Researcher: The binder, an antibody Fv, covers an exposed strand of acylphosphatase, along with parts of a neighbouring strand and helix.

The target sequence is: MDRAVRIIIHGRVQGVGFRYHARLKGRELKLRGYVRNLPDGSVEVVVRGPQIRIDAFLVFCRRGSPVARVERVEVRELRPGEADGLQGFEIRH

The starting design is: VH: QVQLQQSGAELAKPGASVNLSCKASGYTFTDYSMHWVKQRPGQGLEWIGYIYPKYVILSYNQQFKDKATLTADKSSSTAYMQLSRLTYEDSSVYYCARELPGKIPGSYGMAVWGTGTTVTVSS VL: DVLMTQIPLSLPVSLGDQASISCRSSQNLLDYDGNDYLEWYLQKPGQSPKLLIYKASNRFSGVPDRFSGSGSGTDFTLKISRVEAEDLGVYYCFQRQYHTGTFGSGTKLEIK

Modeller: All structures and binding effects here are predictions and may be mistaken. Numbering runs sequentially along each chain, without an antibody numbering scheme.

Researcher: Heavy-chain L58, in CDR-H2, rests on the target's R72 and E74 and makes backbone hydrogen bonds with V73 and V75. If we introduce L58F, should we expect an improvement?

Modeller: Yes, an improvement is expected, and this becomes the reference. F58 keeps the strand pairing and also touches V73, probably because a flat ring covers the strand more fully. Backbone bonds also appear from heavy-chain L70 to the target's R72 and from light-chain H99 to its E77.

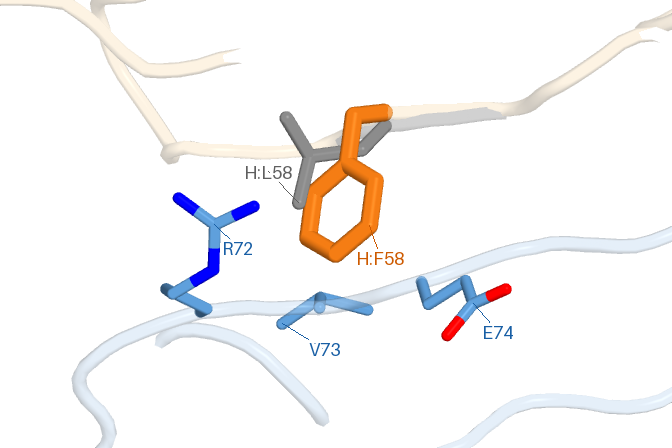
Heavy-chain L58F beside R72, V73 and E74, with the old side chain gray, the new one orange and target residues blue. Dashes in these pictures mark polar contacts in a single prediction; a bond that most other predictions lack is treated as absent in the text.

Researcher: Nearby, heavy-chain V56 lies against the target's R72 and pairs its backbone with V73. Does V56M improve binding?

Modeller: No, predicted binding is neither better nor worse, so V56 stays. Methionine makes the same contacts, suggesting its extra length adds little.

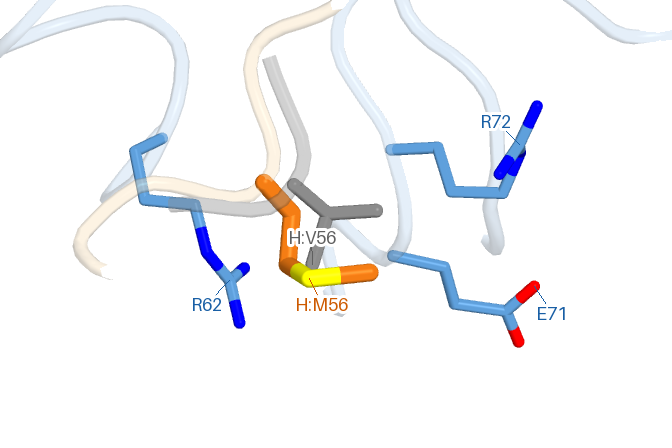
Heavy-chain V56M with the target's R62, E71 and R72.

Researcher: Light-chain L29, in CDR-L1, has no steady target contact. Is L29S worse than the reference?

Modeller: No, it is predicted to be better, and is carried forward. Serine makes no steady contact either, though light-chain Y98 gains a backbone bond to the target's E77. Any effect is presumably indirect, perhaps through loop shape.

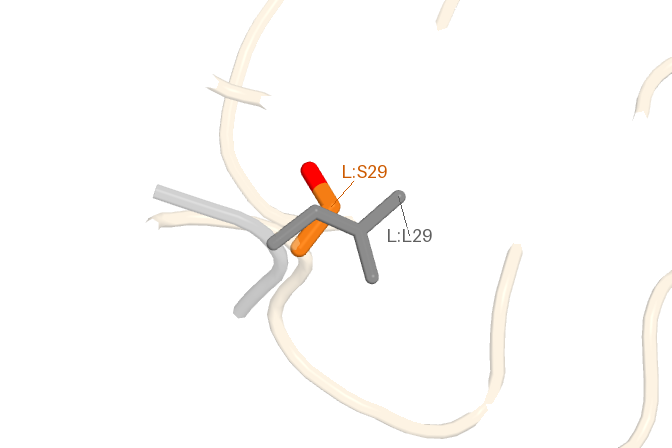
Light-chain L29S, with no target residue close enough to draw.

Researcher: Light-chain D31 forms a salt bridge with the target's R3. Compared with the reference, has binding improved in D31S?

Modeller: No, modelled binding declines. Serine hydrogen-bonds to R3 and E77, and the binder takes a different pose. A neutral hydroxyl seems a poor substitute for a negative charge facing arginine.

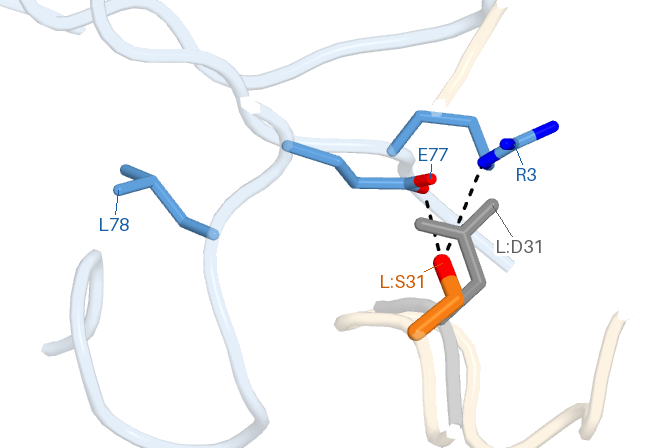
Light-chain D31S with the target's R3, E77 and L78, the old binder laid onto the new pose.

Researcher: Heavy-chain G106, in CDR-H3, makes no lasting contact with the target. Would ordering G106L give me a better binder?

Modeller: Yes, a better one by prediction, and it becomes the reference. Leucine has no lasting contact either, so the contacts don't explain the gain.

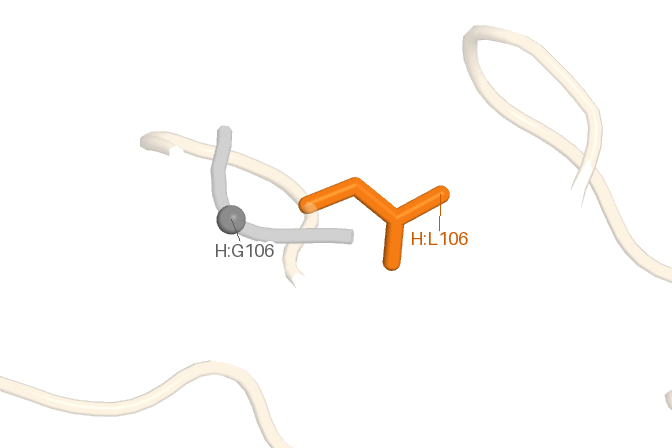
Heavy-chain G106L, with no target residue near enough to show.

Researcher: In the reference, light-chain Y32 leans on I52 in the target's helix. Should we expect Y32L to help?

Modeller: No, expect a decline. Leucine touches the target's M1 instead, and may be less suited to this partly polar edge.

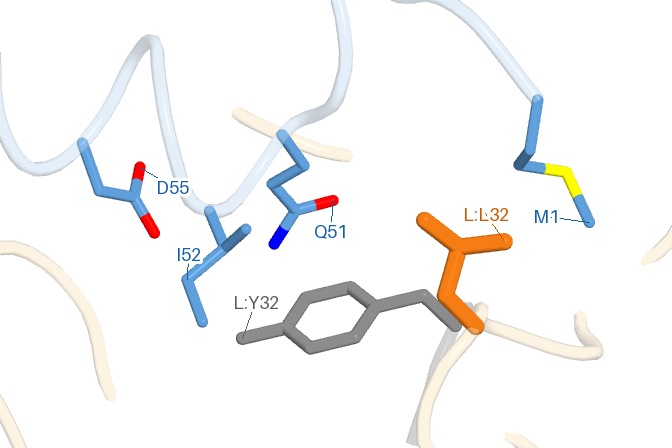
Light-chain Y32L with the target's M1, Q51, I52 and D55.

Researcher: Heavy-chain E99, in CDR-H3, has no consistent target contact. Is E99S an improvement?

Modeller: No, computed binding is about the same, so E99 stays. Serine makes no consistent contact either, and the charge appears to matter little here.

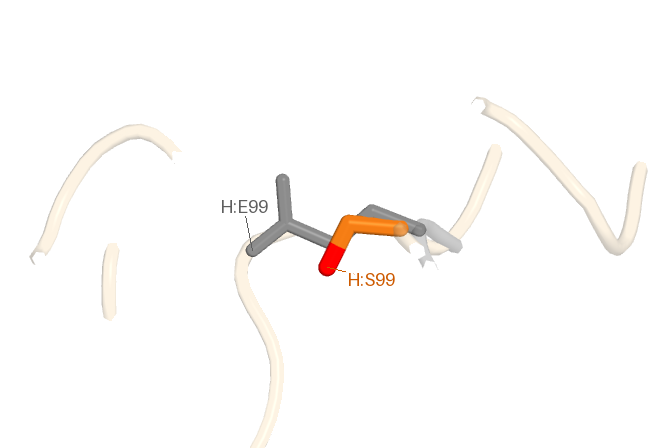
Heavy-chain E99S, with no target residue in drawing range.

Researcher: Light-chain H99, in CDR-L3, sits against the target's V75 and E77, with a backbone bond to E77. Is H99T worse than the reference?

Modeller: Yes, it is predicted to be worse. Threonine still touches V75 and bonds to E77's backbone, but no longer packs against E77. Light-chain Y98 and T100 lose hydrogen bonds to E77, and Y98 loses its packing on D55. Despite some new heavy-chain contacts, this suggests histidine helps seat the whole loop.

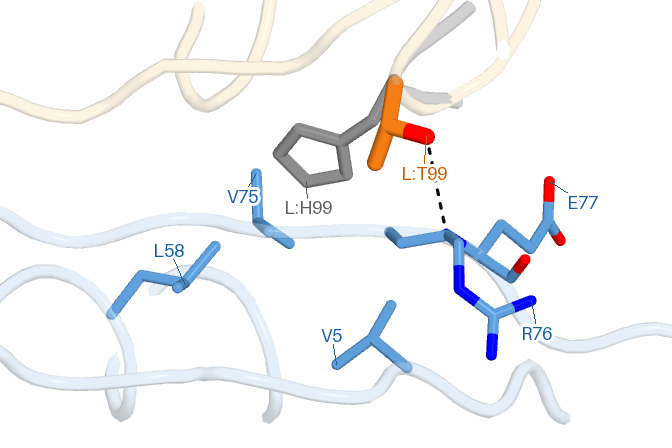
Light-chain H99T with the target's V5, L58, V75, R76 and E77.

Researcher: Light-chain Y98 nestles among the target's R3, V5, Q51, I54, D55 and E77, hydrogen-bonding to D55 and, through the backbone, to E77. Does binding improve with Y98L?

Modeller: No, predicted binding falls sharply. Leucine loses I54 and D55, while light-chain H99 and T100 lose bonds to E77. It probably lacks the reach to span strand and helix, and it has no hydroxyl for D55.

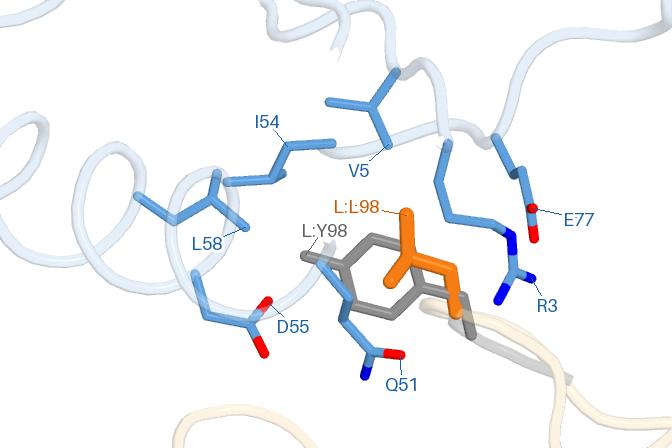
Light-chain Y98L with the target's R3, V5, Q51, I54, D55, L58 and E77.

Researcher: Starting from that same tyrosine and its contacts, would ordering light-chain Y98E give me a better binder?

Modeller: No, a far worse one is predicted. No reliable pose emerges, so its contacts are unknown. Losing the ring and putting an acid near the target's D55 and E77 could both contribute.

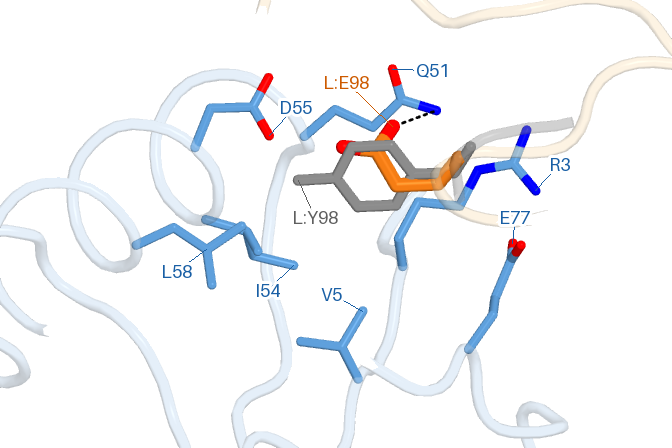
Light-chain Y98E with the target's R3, V5, Q51, I54, D55, L58 and E77.

Researcher: Heavy-chain S59 hydrogen-bonds to the backbone of the target's V75. If we introduce S59G, should the binder improve?

Modeller: No, a decline is expected. Glycine only grazes V75. The missing hydroxyl is the likely cause, and added flexibility may also loosen the strand pairing.

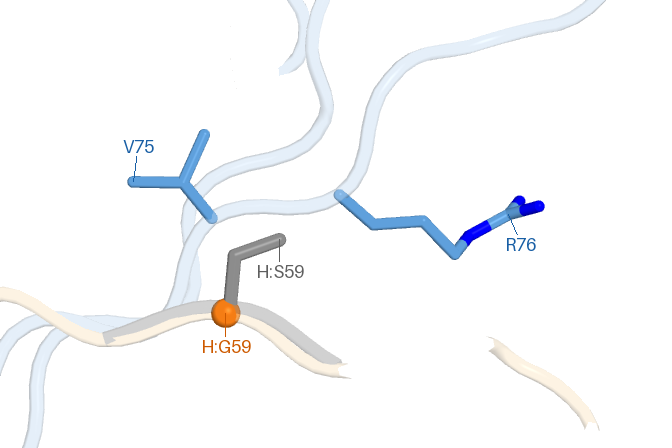
Heavy-chain S59G with the target's V75 and R76.

Researcher: Back at light-chain Y32, which contacts the target's I52, does Y32Q represent an improvement?

Modeller: No, it is modelled as about equal, and tyrosine stays. Glutamine lies against the target's M1 and Q51 and hydrogen-bonds to their backbones. Those bonds, which leucine's side chain cannot make, may compensate for leaving I52.

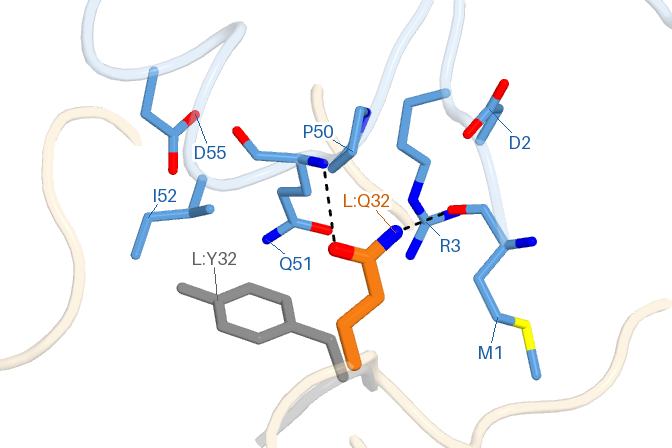
Light-chain Y32Q with the target's M1, D2, R3, P50, Q51, I52 and D55.

Researcher: Light-chain T100 hydrogen-bonds to the target's E77 through backbone and side chain. Is T100I worse than the reference?

Modeller: Yes, the prediction is worse. Isoleucine rests on E77 without bonding to it. Light-chain Q97 gains a bond to the target's R3, but that apparently cannot replace a hydroxyl facing a carboxylate.

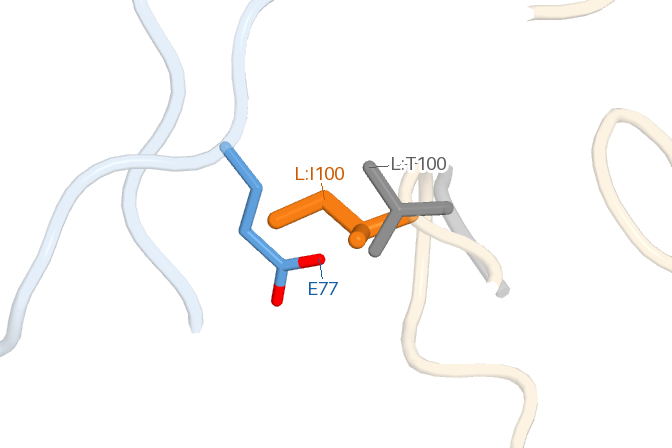
Light-chain T100I with the target's E77.

Researcher: Light-chain Y98 spans the target's strands and helix and bonds to D55. Against the reference, is binding improved by Y98N?

Modeller: No, computed binding drops steeply. Asparagine keeps R3, Q51 and the backbone bond to E77, and adds a bond to Q51, but loses V5, I54 and D55. Light-chain D31's salt bridge and T100's side-chain bond go too. Neither polarity nor a hydrophobic side chain alone seems to replace tyrosine.

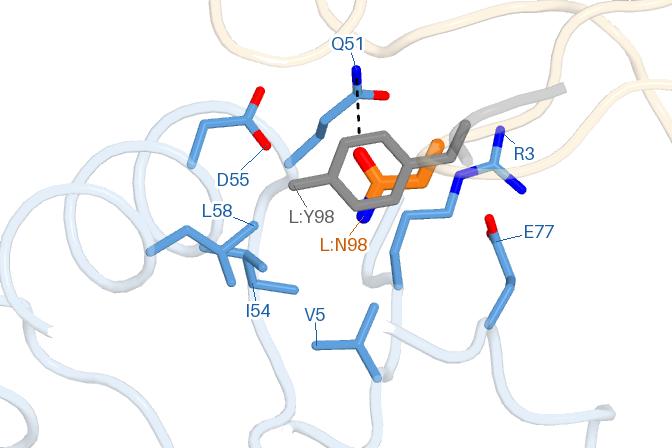
Light-chain Y98N with the target's R3, V5, Q51, I54, D55, L58 and E77.

Researcher: Heavy-chain F58 covers the target's R72, V73 and E74 and pairs with that strand. Would ordering F58W give me a better binder?

Modeller: No, a much worse one, as modelled. Tryptophan keeps the backbone bonds but loses the packing on V73, while heavy-chain Y60 gains a bond to E74. The larger ring may fit poorly, though these modest changes hardly explain so large a fall.

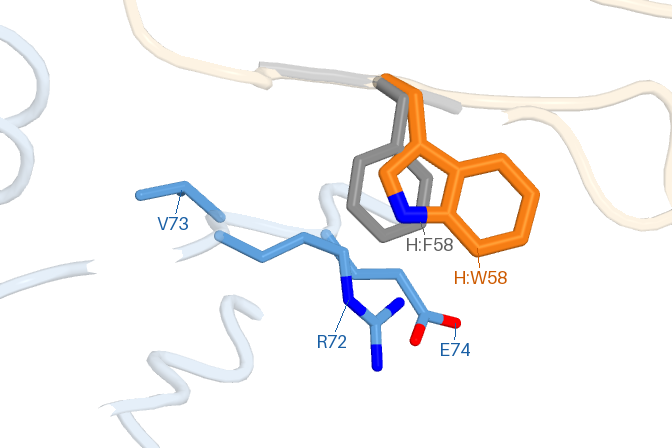
Heavy-chain F58W with the target's R72, V73 and E74.

Researcher: Consider again light-chain T100, hydrogen-bonded to the target's E77. Should we expect an improvement from T100V?

Modeller: No, expect a decline. Valine merely brushes E77, although light-chain Q97 and Y98 gain bonds to the target's R3 and D55 backbone, respectively. Valine is nearly threonine's shape, so this points, as isoleucine does, to the hydroxyl.

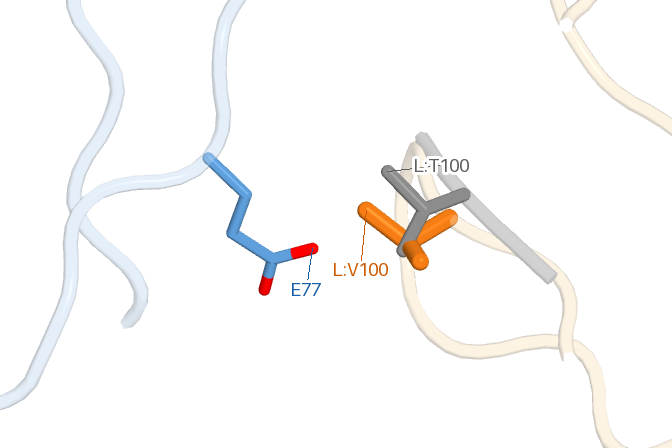
Light-chain T100V with the target's E77.

Researcher: Which design comes out best overall?

Modeller: The one carrying heavy-chain L58F and G106L with light-chain L29S. It is predicted to bind far better than the start, with a confidently modelled interface.

Its sequence is: VH: QVQLQQSGAELAKPGASVNLSCKASGYTFTDYSMHWVKQRPGQGLEWIGYIYPKYVIFSYNQQFKDKATLTADKSSSTAYMQLSRLTYEDSSVYYCARELPGKIPLSYGMAVWGTGTTVTVSS VL: DVLMTQIPLSLPVSLGDQASISCRSSQNSLDYDGNDYLEWYLQKPGQSPKLLIYKASNRFSGVPDRFSGSGSGTDFTLKISRVEAEDLGVYYCFQRQYHTGTFGSGTKLEIK

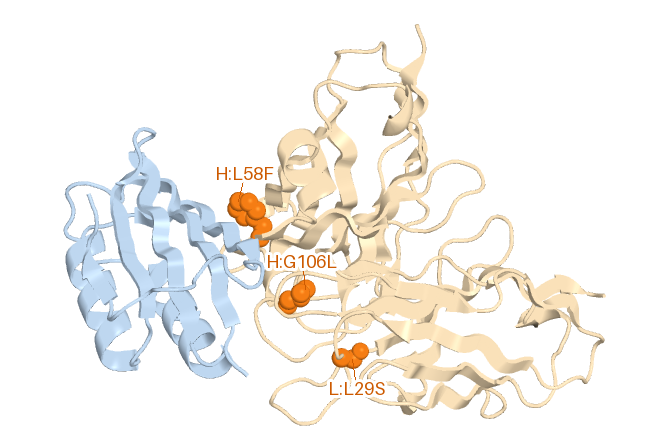
The whole final complex, target pale blue and binder pale orange, with side chains that differ from the start as orange spheres.

Researcher: What does this target want from a binder?

Modeller: The predictions favor pairing CDR-H2 with the target's strand at V73 and V75. Heavy-chain 58 does best with phenylalanine, ahead of leucine and well ahead of tryptophan. Heavy-chain 59 prefers serine's hydroxyl to glycine, while 56 accepts valine or methionine.

On the light chain, they favor tyrosine at 98, reaching from the target's V5 to I54 and D55, with histidine at 99 and threonine at 100 holding E77. Aspartate at 31 suits R3, and 32 accepts tyrosine or glutamine better than leucine. Without steady contacts of their own, light-chain S29 and heavy-chain L106 are also favored, for unclear reasons.

They argue against removing the charge facing R3, putting a nonpolar side chain at light-chain 100 and, above all, shrinking light-chain Y98 or enlarging heavy-chain F58.